# Side-chain changes at the interface of an antibody Fv and ferredoxin

The starting design is an antibody Fv whose heavy chain (HC) and light chain (LC) sit across a helix and several loops of ferredoxin, a small electron-transfer protein.

Target sequence: MPKVTFLIDNKTAEAQDGELLREVCQKNDFTLPFGCENGLCGTCLVAIKSGAEHLSPKTDQEKETLDVLMAYEDQRLACQCRVRGGDVTFDLE

Starting design: VH: EVQLVESGGGLVQPGGSLRLSCAASGFTNDRYLDHWVRQAPGKGLEWVAYINGNGDTTSYADSVKGRFTISADTSKNTAYLQMNSLRAEDTAVYYCARTEIEPGTGLPMDYWGQGTLVTVSS VL: DIQMTQSPSSLSASVGDRVTITCRASQSIGTVLAWYQQKPGKAPKLLIYSASTLQSGVPSRFSGSGSGTDFTLTISSLQPEDFATYYCQQENLDTWTFGQGTKVEIK

The predicted pose of the binder on its target:
Amino acid sequence: MPKVTFLIDNKTAEAQDGELLREVCQKNDFTLPFGCENGLCGTCLVAIKSGAEHLSPKTDQEKETLDVLMAYEDQRLACQCRVRGGDVTFDLE
Amino acid sequence: EVQLVESGGGLVQPGGSLRLSCAASGFTNDRYLDHWVRQAPGKGLEWVAYINGNGDTTSYADSVKGRFTISADTSKNTAYLQMNSLRAEDTAVYYCARTEIEPGTGLPMDYWGQGTLVTVSS
Amino acid sequence: DIQMTQSPSSLSASVGDRVTITCRASQSIGTVLAWYQQKPGKAPKLLIYSASTLQSGVPSRFSGSGSGTDFTLTISSLQPEDFATYYCQQENLDTWTFGQGTKVEIK
């Protein structure tokens, strides 16, 4: 099972393959707020420290929003991510 | 010590044009959105437009699309609102506001200028 | 479009009173909501972001709560300097909607 680590919380949780990152965070009480959940806000902006290849591809809406936010190359909107095939570690920055 | 200062407001006839400026100083975060927000006399706040800090993306309220253009000169730390085909209902105080982009905080308008009055009257 | 509805539209209260202002979104916005204070003749000032997080420099008598569609701004003990109009706003990129405002008058 993929393991998901949020460095702010110093917490790791197991995810089902293909599970939404938001659901993993909410089930395990990670300290990451979520807003619109449709890739239209910056609330869930995170930096992927390792395992970016184990996240679903960026959605078109996510790409547009990341461009507006001037996001760094390692940043994603967590509400637009699914975890597949391996471990992921992320942080707010 | 951060500051946004609007200028360029004034009296203009319907159908006329006006250009507003928002000069930013003291900011160190280079990831932001600059907004224009207007307030008609005695009324509430209405968002008008934004541009991001590198000038690449813009967005407009439906009420101003096709008539207003937001732009930026990043070398001068200044955003502009070009207002064409002005109507009486565009009469308002126009504020510029800045959202600094920070993970986990949403996109609140952290900083506001003092406002500049635009009056559209025949 | 997301509509933001504030209530009441105005209120009068005495110094020391607990004041509550509500904001309702027409659809769920999670916690992506800000509150602003505007004094007469002045620009708005951010009080609270993400529904409940106090902006730096804002007095602790201000607090926010809520998620989803129903949000509350509370002033625990009203002070003379709190005479102002208060606006809620949802913080999404595709819509930048303010509530109609709540005017707080000091008796």

All structures and binding effects described here come from computation, not from experiment. Numbering is sequential along each chain, and residues without an HC or LC prefix belong to the target.

The HC covers the end of the target helix. In CDR-H2, HC N52 hydrogen-bonds to the backbone of D67 and V68, while HC Y50 and HC T57 rest against V68, and HC N54 joins HC R31 of CDR-H1 around M70. CDR-H3 reaches L69, T43, L45 and L92, and places HC E102 near the like-charged E93. The LC meets the loop bearing G35 and L40. Each mutant is compared with the parent sequence, the best design at that point.

## HC L107I

HC L107, in CDR-H3, lies against L69. With isoleucine in its place, the mutant comes out far behind in the prediction and is dropped. No reliable pose emerges, so contacts cannot explain the loss. The two residues are equal in size, which suggests that branching next to the backbone suits this loop poorly.

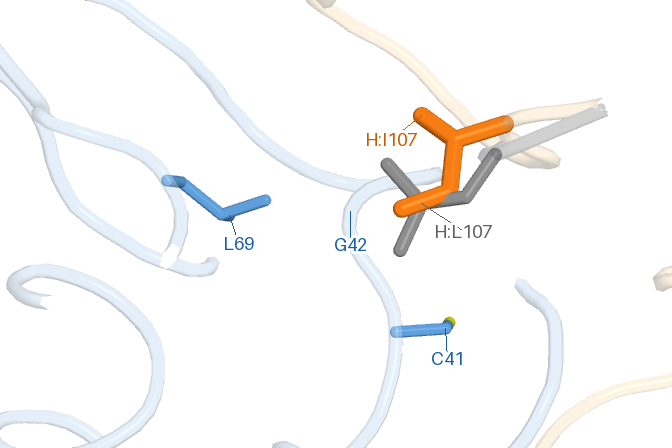
HC L107I is overlaid on the parent pose beside C41, G42 and L69, with the old side chain gray, the new one orange and target residues blue. In every panel, a dashed line is a polar contact in that particular model; some don't hold up in repeat predictions, and the text doesn't count them.

## HC N52S, HC L107F and LC L93F

This mutant shortens HC N52, which bonds to the backbone of D67 and V68, and enlarges two leucines: HC L107, against L69, and LC L93, against L40 and V68. It is predicted to bind much more weakly, and the parent sequence stands. Its placement on the target is uncertain. Serine may fall short of the backbone, or the rings may crowd the interface, but the three effects cannot be separated.

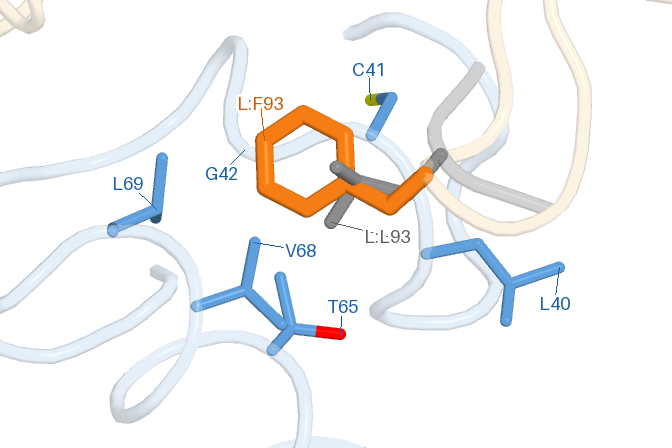
LC L93F is shown with target residues L40, C41, G42, T65, V68 and L69.

## HC P103G

Glycine replaces HC P103, a CDR-H3 residue in contact with L45 and L92. The prediction puts this mutant far behind, so proline stays. The complex cannot be modelled with confidence. Proline offers a nonpolar ring and restrains the backbone, whereas glycine does neither, so the mutation plausibly costs both packing and loop order.

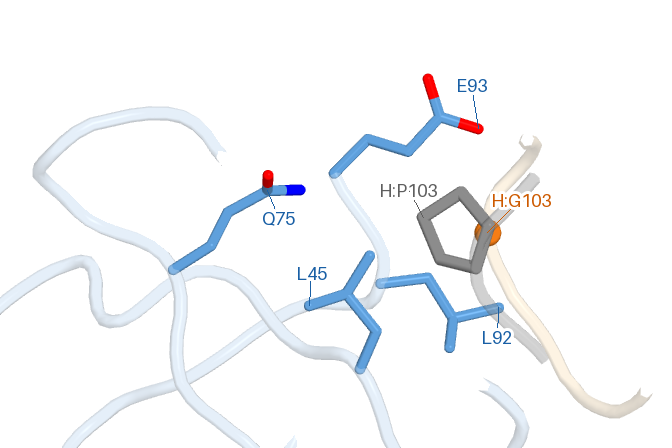
HC P103G is overlaid on the parent pose near L45, Q75, L92 and E93.

## LC L93I

LC L93, in CDR-L3, shares a backbone hydrogen bond with L40 and touches both L40 and V68. The isoleucine mutant is predicted to bind more tightly and becomes the parent sequence. LC I93 keeps those contacts and adds T65. Elsewhere, HC L33 meets V68, HC T57 meets D67 and LC V32 meets C36, while HC R31 loses its bond to the M70 backbone. A β-branched side chain may fit better between the target's loop and helix, letting both chains settle differently.

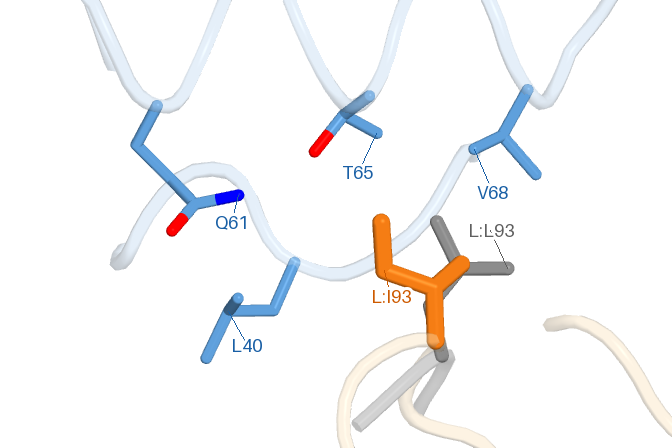
LC L93I is shown among L40, Q61, T65 and V68.

## HC G106N

HC G106, in CDR-H3, only grazes T43. Changing it to asparagine leaves predicted binding about the same, and the mutation is not kept. HC N106 has equally marginal contact with T43, suggesting that there is room for a side chain but little for this one to engage.

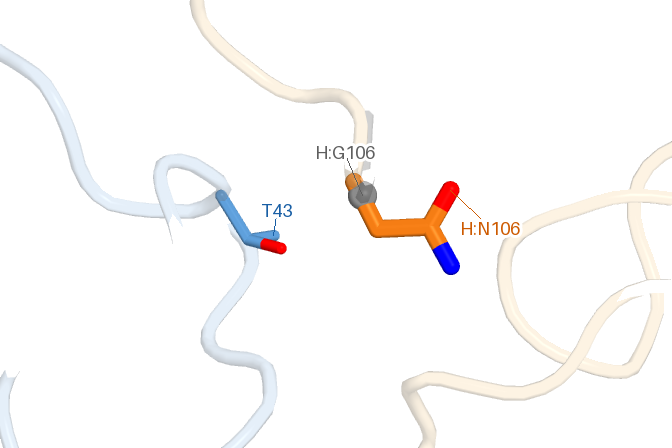
HC G106N is shown beside T43.

## HC N52L and LC D94G

Leucine replaces HC N52, the partner of D67, V68 and M70, while glycine replaces LC D94, which rests on L40. The pair comes out far behind in the prediction and is discarded. There is no dependable pose to inspect. Leucine cannot form the hydrogen bonds of an amide, and glycine may loosen CDR-L3, so either mutation could be responsible.

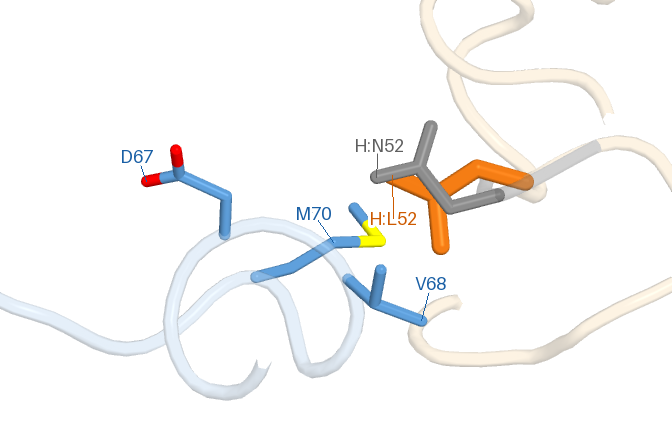
HC N52L is shown with D67, V68 and M70.

## HC T105H

HC T105, in CDR-H3, hydrogen-bonds to T43 through its own backbone. The histidine mutant is roughly level in the prediction, leaving the parent sequence as it is. HC H105 makes no persistent contact with the target, which implies that this particular bond contributes little.

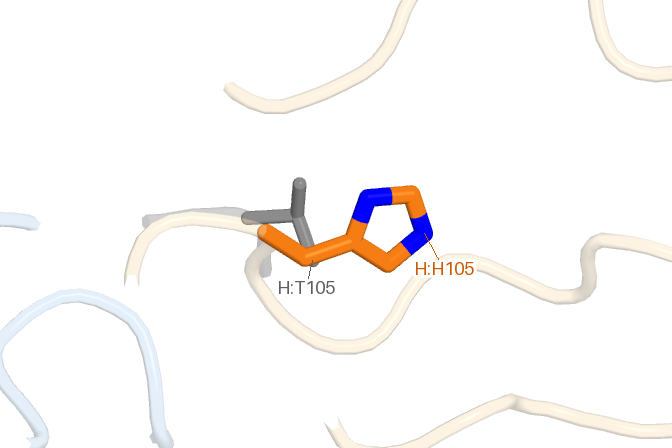
HC T105H is shown with no target residue near enough to draw.

## LC I93T

Threonine replaces LC I93, which touches L40, T65 and V68 and bonds to the L40 backbone. Predicted binding is essentially unchanged, and isoleucine is retained. LC T93 loses T65 but keeps the other contacts and adds a side-chain hydrogen bond to the L40 backbone. That bond may offset the lost packing, and the β-branch common to both residues may be what suits this position.

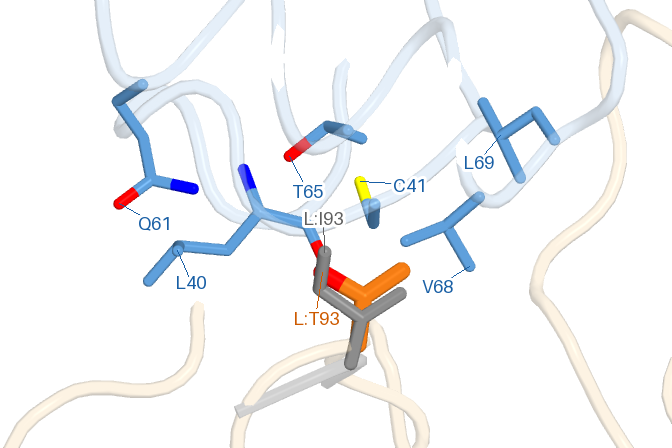
LC I93T is shown with L40, C41, Q61, T65, V68 and L69.

## HC T57K and LC D94E

HC T57, lying against D67 and V68, becomes lysine, and LC D94, against L40, lengthens to glutamate. This mutant comes out ahead in the prediction, and both mutations enter the parent sequence. HC K57 preserves the packing and forms a salt bridge with E64, LC E94 still touches L40, and HC P103 picks up the L45 contact seen in the starting design. A positive charge beside the acidic face of the helix is the likeliest explanation, although neither mutation is tested alone.

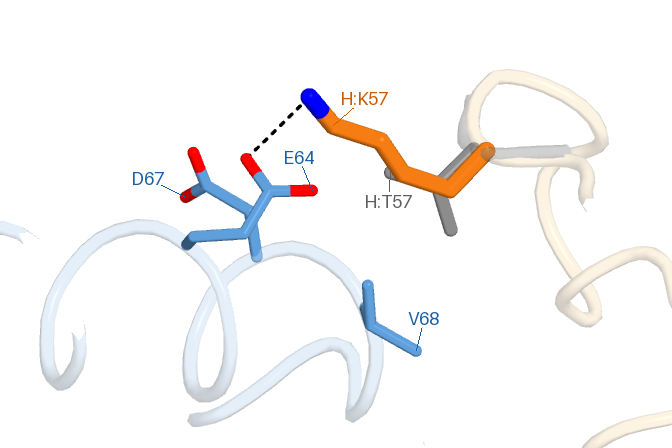
HC T57K is shown beside E64, D67 and V68.

## HC Y32W, HC N52D and HC I101G

Each HC binding loop receives a mutation: tryptophan for HC Y32, which brushes M70; aspartate for HC N52, bonded to D67 and V68; and glycine for HC I101, against L69. Much weaker binding is predicted, and none is carried forward. The mutant finds no well-defined pose. Aspartate lacks the amide's hydrogen-bond donor, glycine removes a nonpolar contact and tryptophan adds bulk, and any of these may contribute.

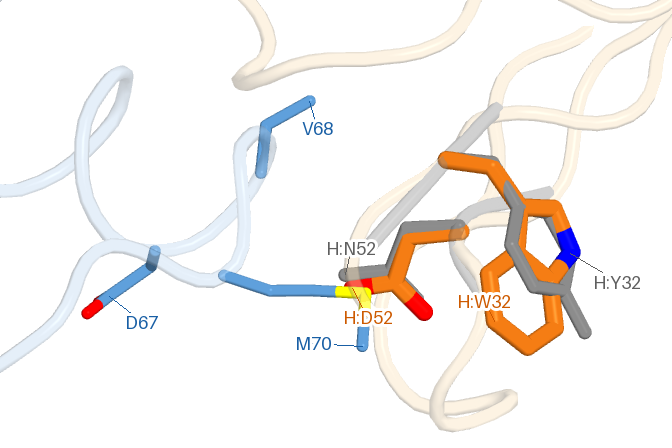
HC N52D and HC Y32W are overlaid on the parent pose near D67, V68 and M70.

## HC N52W, LC G30Q and LC E91Q

Tryptophan takes the place of HC N52 beside D67, V68 and M70. Glutamine replaces both LC G30, which skims G35 and C36, and LC E91, which skims C41. The mutant falls far behind in the prediction and is set aside. Its pose is too uncertain to interpret. An indole may be too large for the end of the helix, but the LC mutations could also matter.

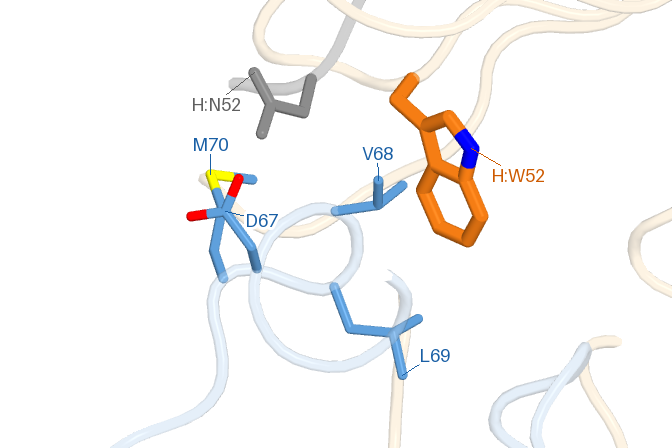
HC N52W is shown with D67, V68, L69 and M70.

## HC N52M

Here methionine alone replaces HC N52, which touches M70 and bonds to the backbone of D67 and V68. The mutant is predicted to bind far more weakly, so asparagine remains. HC M52 lies against all three target residues, but the hydrogen bonds are gone, and HC K57 loses contact with D67.

The last turn of a helix typically exposes backbone carbonyls, which an amide can satisfy and methionine cannot. Packing appears to be no substitute for these bonds. This reading also fits the mutants carrying serine, leucine, aspartate or tryptophan here, none of which reproduces the reach and donor geometry of asparagine.

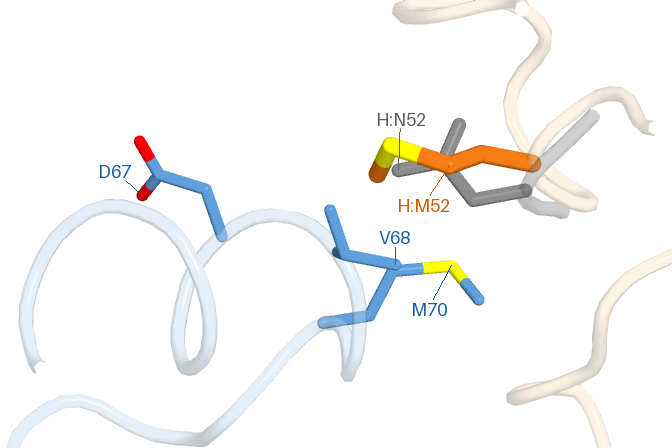
HC N52M is shown against D67, V68 and M70.

## LC I29L and LC G30V

In CDR-L1, LC I29 has only glancing contact with C36, as does LC G30 with G35 and C36. Leucine and valine at these positions make no clear difference to predicted binding and are not adopted. LC L29 remains peripheral, while LC V30 settles against G35, C36 and E37. However, LC T31 loses its backbone hydrogen bond with G35, which may cancel the benefit of the added packing.

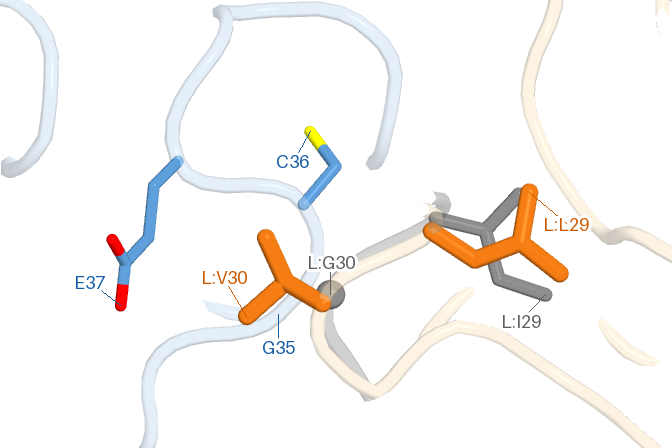
LC G30V and LC I29L are shown beside G35, C36 and E37.

## HC G104A, LC V32T and LC N92T

Alanine replaces HC G104, whose backbone bonds to that of T43. Threonine replaces both LC V32, against G35, C36 and C41, and LC N92, against L40. Tighter binding is predicted, and this mutant becomes the parent sequence. HC A104 keeps the T43 bond and reaches P33, both threonines retain their predecessors' contacts, and HC P103 loses L45. The new methyl group against P33 may supply the gain, but the credit cannot be assigned to one mutation.

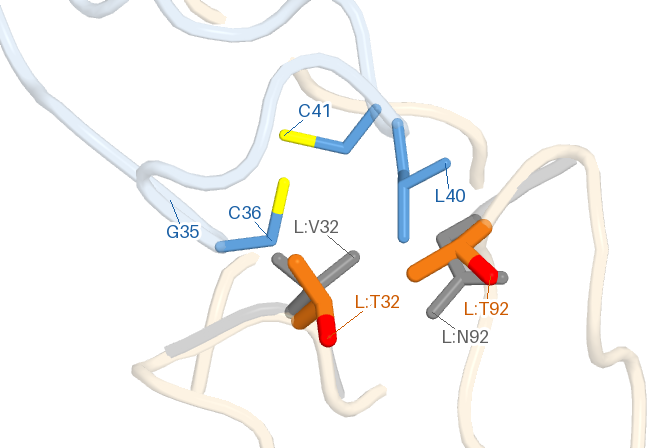
LC V32T and LC N92T are shown with G35, C36, L40 and C41.

## LC T92D

LC T92, resting on L40, becomes aspartate. The mutant comes out far behind in the prediction, and threonine is kept. LC D92 still touches L40, but HC L33 loses V68 and LC T31 loses its backbone bond with G35. Since neutral asparagine and threonine are both accommodated, a charge beside the nonpolar L40 may be costly enough to shift the whole Fv.

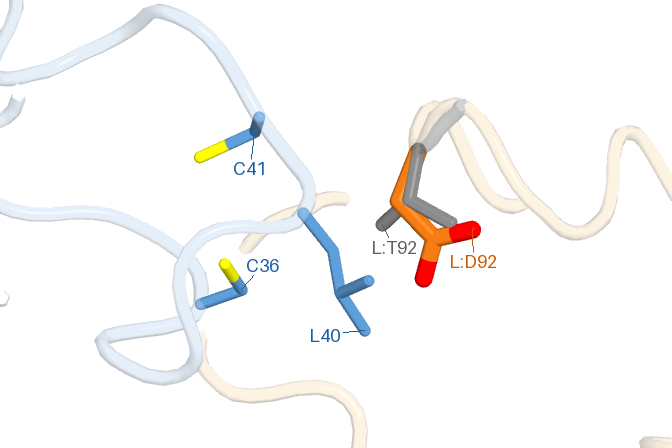
LC T92D is shown near C36, L40 and C41.

## The final design and what the target favors

The best design carries HC T57K, HC G104A, LC V32T, LC N92T, LC L93I and LC D94E. It comes out far ahead of the starting design in the prediction, with a confidently modelled interface.

Final design: VH: EVQLVESGGGLVQPGGSLRLSCAASGFTNDRYLDHWVRQAPGKGLEWVAYINGNGDKTSYADSVKGRFTISADTSKNTAYLQMNSLRAEDTAVYYCARTEIEPATGLPMDYWGQGTLVTVSS VL: DIQMTQSPSSLSASVGDRVTITCRASQSIGTTLAWYQQKPGKAPKLLIYSASTLQSGVPSRFSGSGSGTDFTLTISSLQPEDFATYYCQQETIETWTFGQGTKVEIK

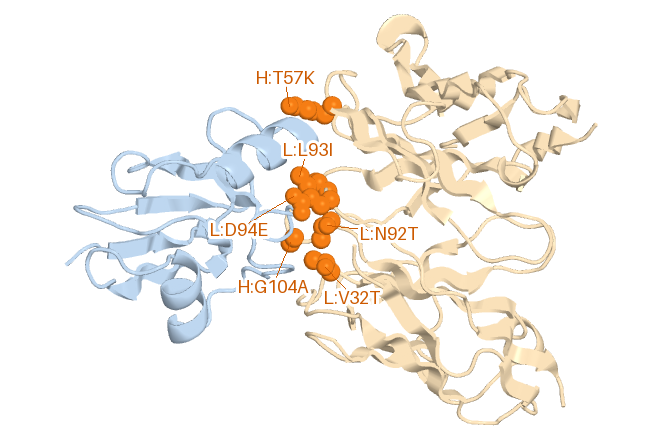
The final complex is shown with the target pale blue, the binder pale orange and the side chains that differ from the start as orange spheres.

At the target helix, the predictions favor asparagine at HC 52, bonded to the backbone of D67 and V68 and surrounded by packing on V68, L69 and M70. Along the loop at L40, they favor a β-branched residue at LC 93 and a small neutral one at LC 92. In CDR-H3, they favor proline at HC 103 and leucine at HC 107, which in the final model touches C41. Lysine at HC 57, facing E64, and alanine at HC 104, against P33, also belong to favored designs, though only as parts of combined mutations.

The predictions disfavor trading the HC 52 amide for nonpolar bulk, as well as glycine at HC 103, isoleucine at HC 107 and aspartate at LC 92. The larger side chains tried at HC 105, HC 106 and LC 30 bring no predicted gain. Overall, the models favor a binder that preserves its hydrogen bonds to the target backbone at D67, V68, L40 and G35 and refines the fit around them with modest changes of shape.